Mutations in a minibinder against an Alloalcanivorax DUF3261 protein

The target was a DUF3261 domain-containing protein from Alloalcanivorax, or possibly one domain of it.

Target sequence: MPHRPLFLIALLVSLSGCQLWAPPDEGSRLPAPPFGEYREIQRGLEMRVGDDIHAARARFSLTPDSTHIVITNERDELMVEMRYQQKRLQVRRTPRLPPAISADDLIADLQLALWPLERLRAGLTPGWTLAADDEGRILRFNGTTEAQVDYQSDEPSSQPLPVYNARHDYLLILSPADPGA

Starting binder sequence: MKKKFKKALRKFLKSLKKIDPEFAERFFKLFKRTPNPEDLFLFVYKSQKLKPSTWRDFFRFLRELRKFKKK

This is the structural model for those sequences.
């Protein structure tokens, strides 16, 4: 019985078995398509992980073709810079961004809170669903809640806007928009 | 509706009592006096460092309260 050929085949299958058995990027969350117009947005942002609160500011520089988000701490030091363009996400992450916060999820969480519903729905891939009503937005993958936005008033931009990420168990709270902005 | 609402309130209050029992009492008094979801959210938001999962329980309660008040 030639055990070395069978052992090598079994070993190769074992070494590459993750590619044969592992589903491709199952549950990977993609950024939504660009906002669709030129817009500058600045919001206070709290990031809550465990018992910690990280105060920050998010600046959105939006064009029809790109999403650019820069998040800085209270000292204007970079936490993360994210740019989504041509279906590619570029991330410049610093140690100031809490390790539990995924940059891939973070851009999508902020979009879930701020994007028009039609743009969000246009970005959904198989298995992803988005429920939306006057109470908020809930993003699910295969029926499991991944993230949700909870409106606190009929005018969501007028109150602190919480975004809960269930996948990584963190909470984002966007400050109210300036009424004059 | 009423059973689901009371269950959500009890779950949140239990979590809050573990963190700060005096604040939990003040929250319950405010809720009984003025069960306004927006006021309750701001009261907790301005006053507490809660874990994200405790916030999820609170949002669930607020959603049930808003459903109750719509009827």

All structures and binding effects described here were predicted by computation, and none was measured.

1. The first design combined Q48K and S53G, and the modelled interaction got stronger than that of the starting binder. In a binder loop, Gln48 had made a backbone hydrogen bond to target Arg48. Lysine instead formed a salt bridge with target Glu46 and lay against Ile53, despite the nearby positive charge of target Arg48. In helix 4, Gly53 gained a backbone hydrogen bond to target Asp169, which serine had only grazed, perhaps because glycine allowed a closer approach. This design became the running best.

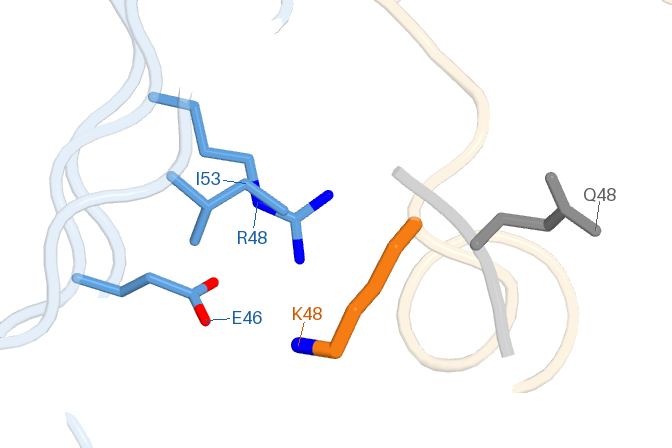
Q48K beside target Glu46, Arg48 and Ile53, with the old side chain gray, the new one orange and target residues blue. The close-ups each come from a single predicted structure, whose polar contacts are dashed; the text follows the consensus of the predictions, so the two can differ.

2. R63L and R66F, both in helix 4, were expected to reduce affinity greatly and were dropped. Binder Arg63 had formed salt bridges with target Asp133 and Asp150, while Arg66 had hydrogen-bonded to target Gln152 and the Tyr151 backbone. Hydrophobic side chains can supply neither interaction, a likely problem on this acidic patch, although the variant could not be placed reliably.

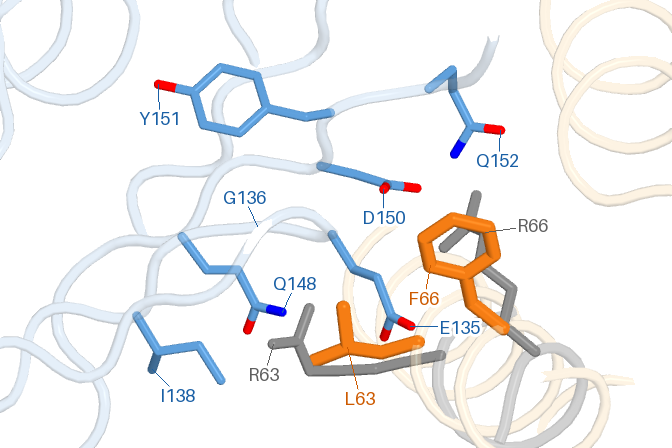
R63L and R66F with target residues including Glu135, Asp150, Tyr151 and Gln152.

3. With F41L and G53A, the modelled interaction became much weaker, and the running best stood. Phe41, in binder helix 3, had rested against target Gln152, Pro160 and Pro162. Leucine lacks the flat aromatic face that suits proline rings, and alanine might have crowded the backbone bond from binder Gly53 to target Asp169. No dependable binding geometry emerged to support either explanation.

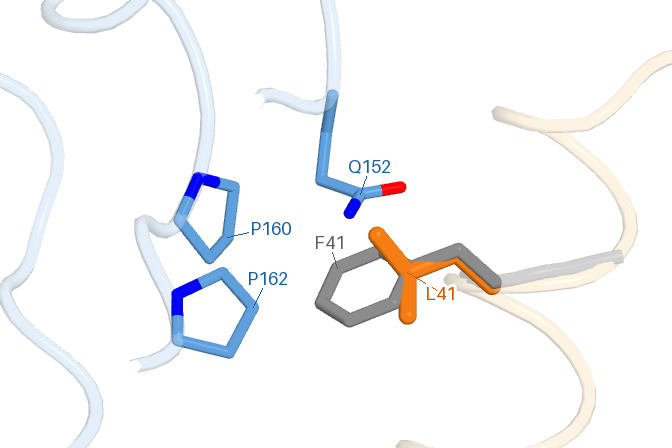
F41L superimposed on the earlier design's pose, beside target Gln152, Pro160 and Pro162.

4. Pairing F41I with K48V also weakened the modelled interaction sharply. The binder adopted a different pose, in which Ile41 met target Ile173 rather than the proline patch. Val48 had no persistent contact, whereas lysine had paired with target Glu46. Losing the ring, the charge or both may have unsettled the original arrangement, and neither mutation was kept.

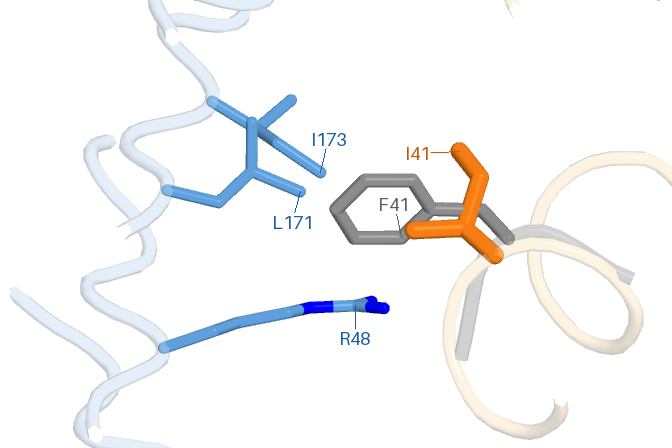
F41I with the old binder overlaid on the new pose, near target Arg48, Leu171 and Ile173.

5. A large loss of affinity was predicted for F59Y with R63F, and the pair was discarded. In helix 4, Phe59 had packed against target Asp150, Pro162 and Leu171, where an added hydroxyl might fit poorly. Phenylalanine at binder position 63 removed the charge facing target Asp133 and Asp150. The new pose was too uncertain to show which mattered.

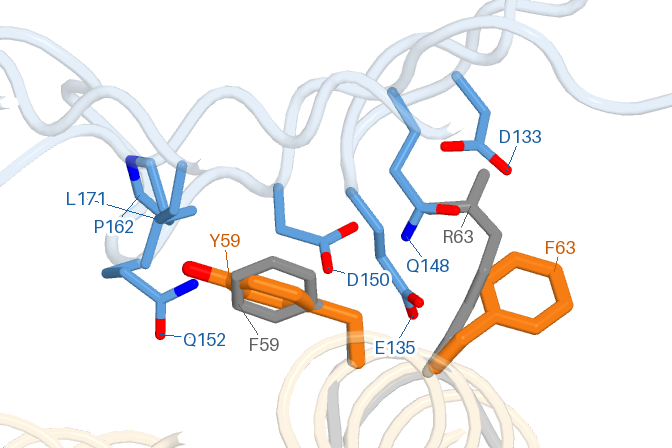
F59Y and R63F placed on the earlier design's pose, with target Asp133, Asp150, Pro162 and Leu171.

6. The design carrying R56W and R63L was expected to bind far more weakly than the running best. Binder Arg56, in helix 4, had lain against target Tyr164; whether tryptophan could do so was unclear, as no trustworthy pose was found. Arg63 had again been removed from the acidic patch, a plausible cause, though the bulky tryptophan may have contributed.

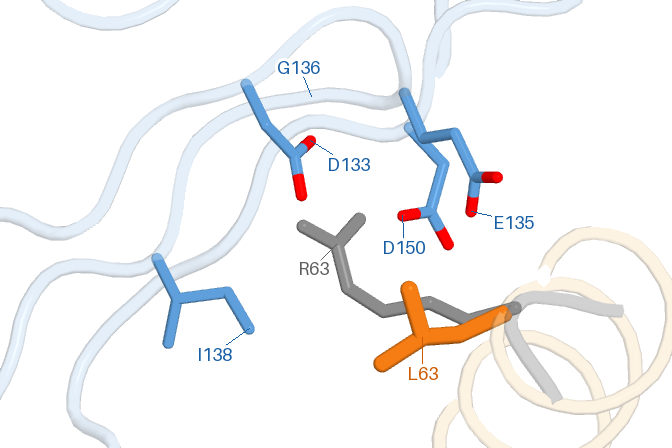
R63L mapped onto the earlier design's pose, near target Asp133, Glu135 and Asp150.

7. R60Q and K70R, in helix 4, were expected to enhance affinity. Binder Lys70 had formed a salt bridge with target Glu135, and arginine reached Asp134 as well, perhaps because its broad guanidinium group could span neighbouring carboxylates. Position 60 had no lasting target contact before or after, and binder Arg63 lost its bridge to target Asp133. Both mutations entered the running best.

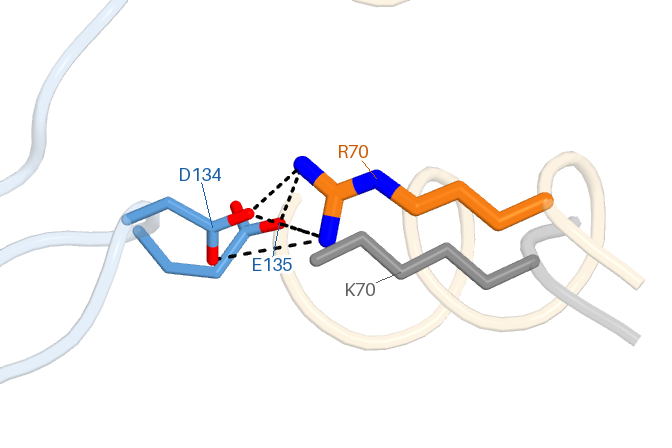
K70R beside target Asp134 and Glu135.

8. After K51R and R56G, the modelled interaction got weaker, so neither was retained. In the binder loop, Arg51 gained a salt bridge with target Asp51, which lysine had only brushed. However, Gly56 gave up the packing against target Tyr164, and binder Pro52 no longer leaned on target Arg48. These losses, perhaps with glycine's tendency to loosen a helix, may have outweighed the new charge pair.

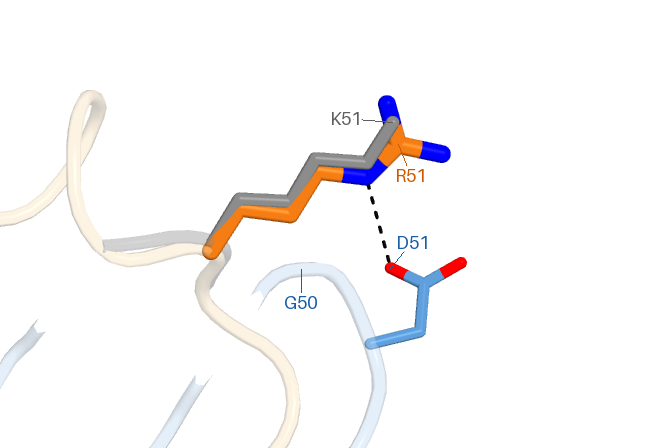
K51R next to target Gly50 and Asp51.

9. F59A with R66M made the modelled interaction much weaker, leaving the running best unchanged. Alanine scarcely reached the target where Phe59 had covered Asp150 and Pro162. Met66 lay along target Glu135, Tyr151 and Gln152 but could not reproduce arginine's salt bridge and hydrogen bonds. Binder Gly53 also lost its bond to target Asp169, and new packing of binder Trp55 on target Pro162 apparently did not compensate.

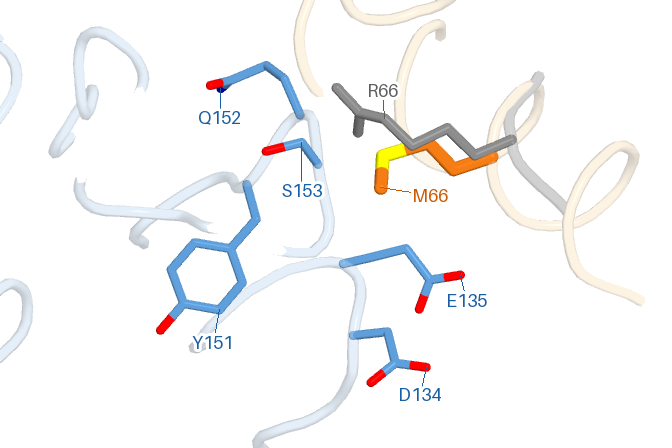
R66M with target residues including Glu135, Tyr151 and Gln152.

10. E38N and R63K were predicted to reduce affinity and were set aside. Position 38, in helix 3, stayed at the fringe of the interface. Lys63 preserved the positive charge but lost arginine's salt bridge to target Asp150 and its packing on Glu135. Binder Arg66 took over Asp150 while giving up its bonds to target Glu135 and Tyr151, suggesting that side-chain shape mattered alongside charge.

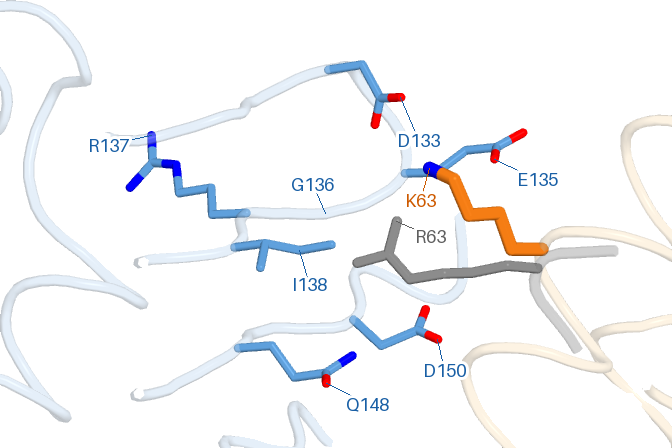
R63K among target residues including Asp133, Glu135 and Asp150.

11. Expected affinity fell steeply with L62M and R66K in helix 4, and this design was also dropped. Either residue at position 62 only skimmed target Gln152. Lys66 kept the hydrogen bond to the target Tyr151 backbone but lost arginine's contacts with Glu135 and Gln152. Although binder Lys48 and Arg63 gained salt bridges, lysine's more limited ability to engage several partners may have been decisive at position 66.

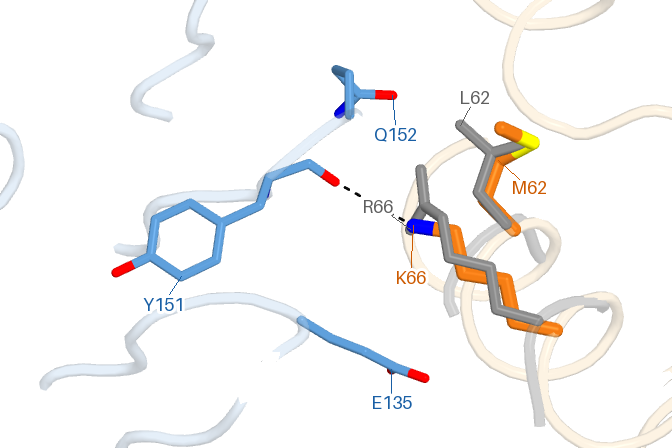
R66K and L62M near target Glu135, Tyr151 and Gln152.

12. With E38Q in helix 3 and L50V in the loop, the modelled interaction got stronger. Gln38, like glutamate, made only glancing contact around target Gln152, and Val50 newly grazed target Arg48. Elsewhere, binder Lys48 regained its bridge to target Glu46, Phe59 reached target Gln148, and Arg63 left target Asp150 and Glu135 for Asp133. The mutated residues' own contacts did not explain the gain. Both mutations were carried forward.

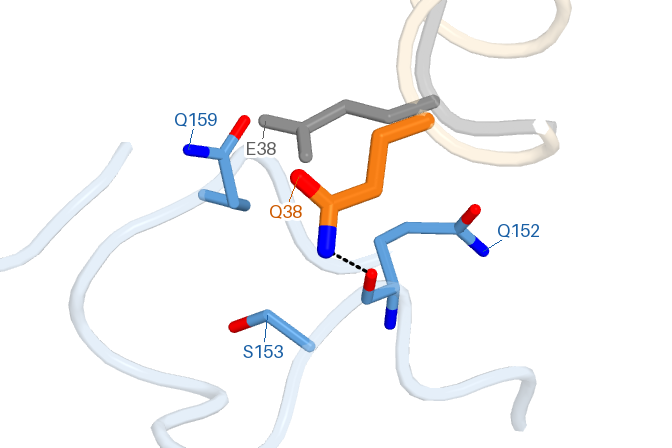
E38Q alongside target Gln152, Ser153 and Gln159.

13. F41I and P52E were expected to reduce affinity severely and were not adopted. Binder Pro52, early in helix 4, had nestled among target Arg48, Gly50, Tyr164, Tyr170 and Leu171, where burying a carboxylate would probably be costly. Isoleucine again removed the ring that met the target prolines. The variant had no reliable pose, and the two effects could not be separated.

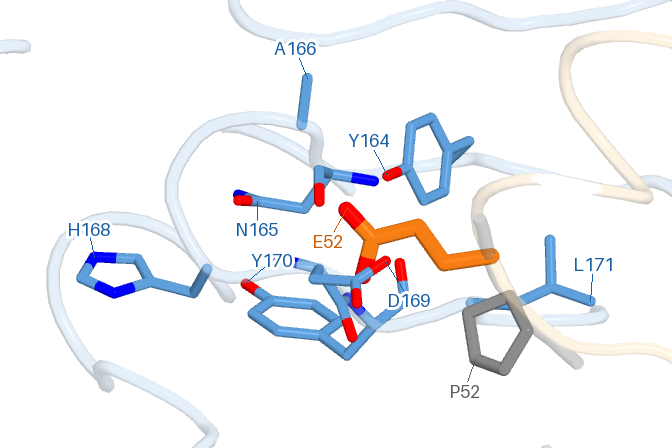
P52E overlaid on the earlier design's pose, with target Tyr164, Asp169, Tyr170 and Leu171.

14. R56M and K67A, in helix 4, strengthened the modelled interaction and joined the running best. Met56 preserved arginine's packing against target Tyr164 and added Thr145, while binder Trp55 gained contact with target Pro162. A flexible, uncharged side chain may suit this spot. Position 67 had no stable target contact either way, although alanine could have helped by favoring the helix.

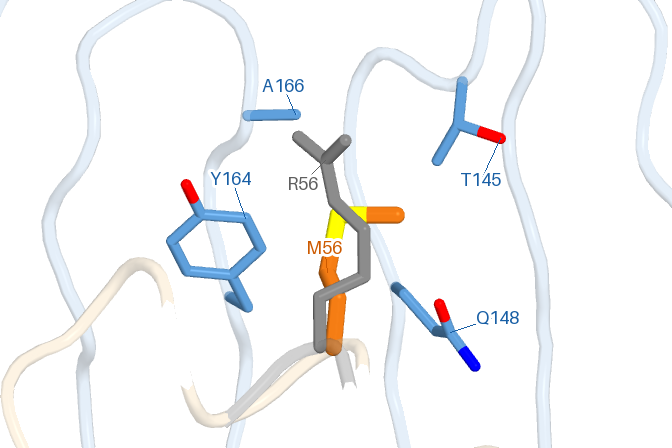
R56M with target Thr145, Gln148, Tyr164 and Ala166.

15. Y45L with K51P left predicted affinity about the same, and the running best was retained. In helix 3, Leu45 lost tyrosine's hydrogen bond to target Glu46 and its packing on Arg48, but kept the backbone bond to Arg48 and the contacts with Pro160 and Ile173. In the loop, Pro51 gave up lysine's salt bridge to target Asp51. The lost polar contacts therefore seemed dispensable, at least in this combination.

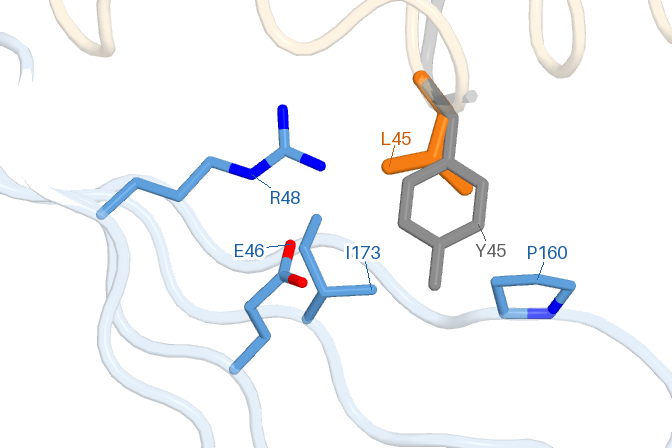
Y45L beside target Glu46, Arg48, Pro160 and Ile173.

16. The modelled interaction was essentially unchanged by K2R and F5L, which were not kept. Neither helix 1 position engaged the target consistently, before or after mutation. Binder Arg66 lost its hydrogen bond to target Gln152 without evident cost.

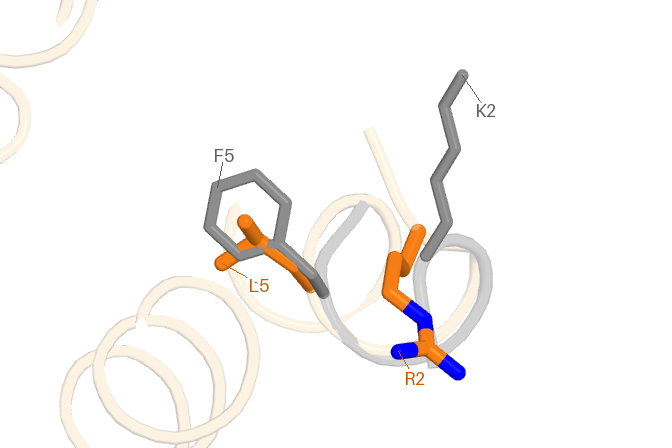
K2R and F5L, with no target residue near enough to be drawn.

17. K4E in helix 1 and F68D in helix 4 had no appreciable effect on expected affinity, so the running best stayed. Both introduced negative charge, probably tolerated because neither the old nor the new side chains made sustained contact with the target.

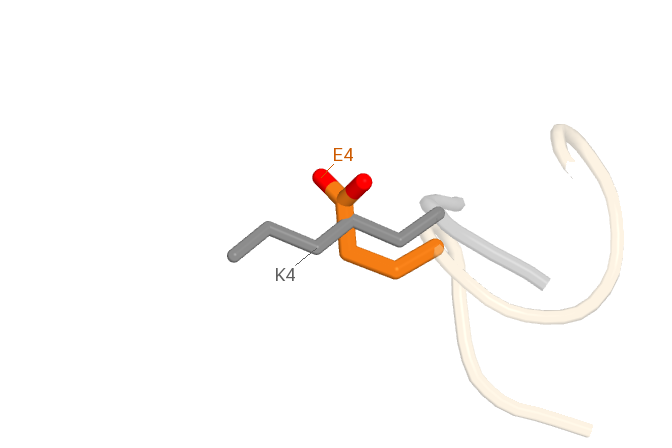
K4E, with no target residue close enough to appear.

The best design overall was design 14, carrying E38Q, Q48K, L50V, S53G, R56M, R60Q, K67A and K70R. Its interface was predicted with confidence, and its modelled interaction was far stronger than that of the starting binder.

Final binder sequence: MKKKFKKALRKFLKSLKKIDPEFAERFFKLFKRTPNPQDLFLFVYKSKKVKPGTWMDFFQFLRELRAFKRK

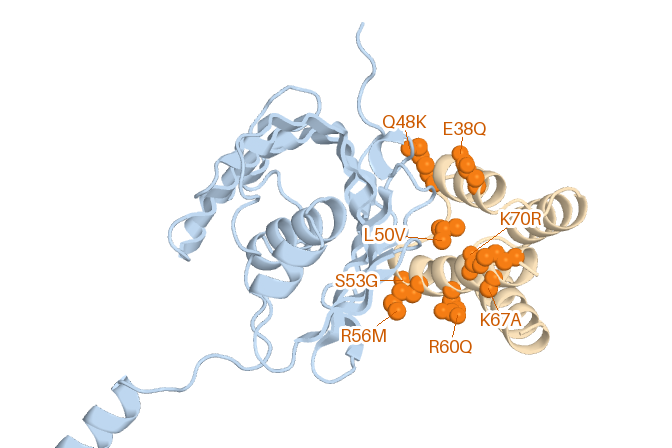
The final complex, with the target pale blue, the binder pale orange and side chains that differ from the start as orange spheres.

The predictions favored a hydrophobic centre flanked by complementary charges. Binder Phe41, Leu42, Tyr45, Pro52, Trp55, Met56 and Phe59 covered the target surface formed by Pro160, Pro162, Tyr164, Leu171 and Ile173. The preferred combinations had phenylalanine at 41 and 59, proline at 52, methionine at 56 and glycine at 53, whose backbone bonded to target Asp169. Position 45 appeared to accept either tyrosine or leucine.

Around that centre, the predictions favored binder lysine at 48 opposite target Glu46, neutral glutamine at 38 near target Gln159, and arginines at 63, 66 and 70 facing the target's acidic patch of Asp133, Glu135 and Asp150. They disfavored designs with aliphatic residues at 41, glutamate at 52, glycine at 56, alanine or tyrosine at 59, or any tested replacement of Arg63 or Arg66, even lysine. Because mutations always came in pairs, each preference at a single position remained an inference.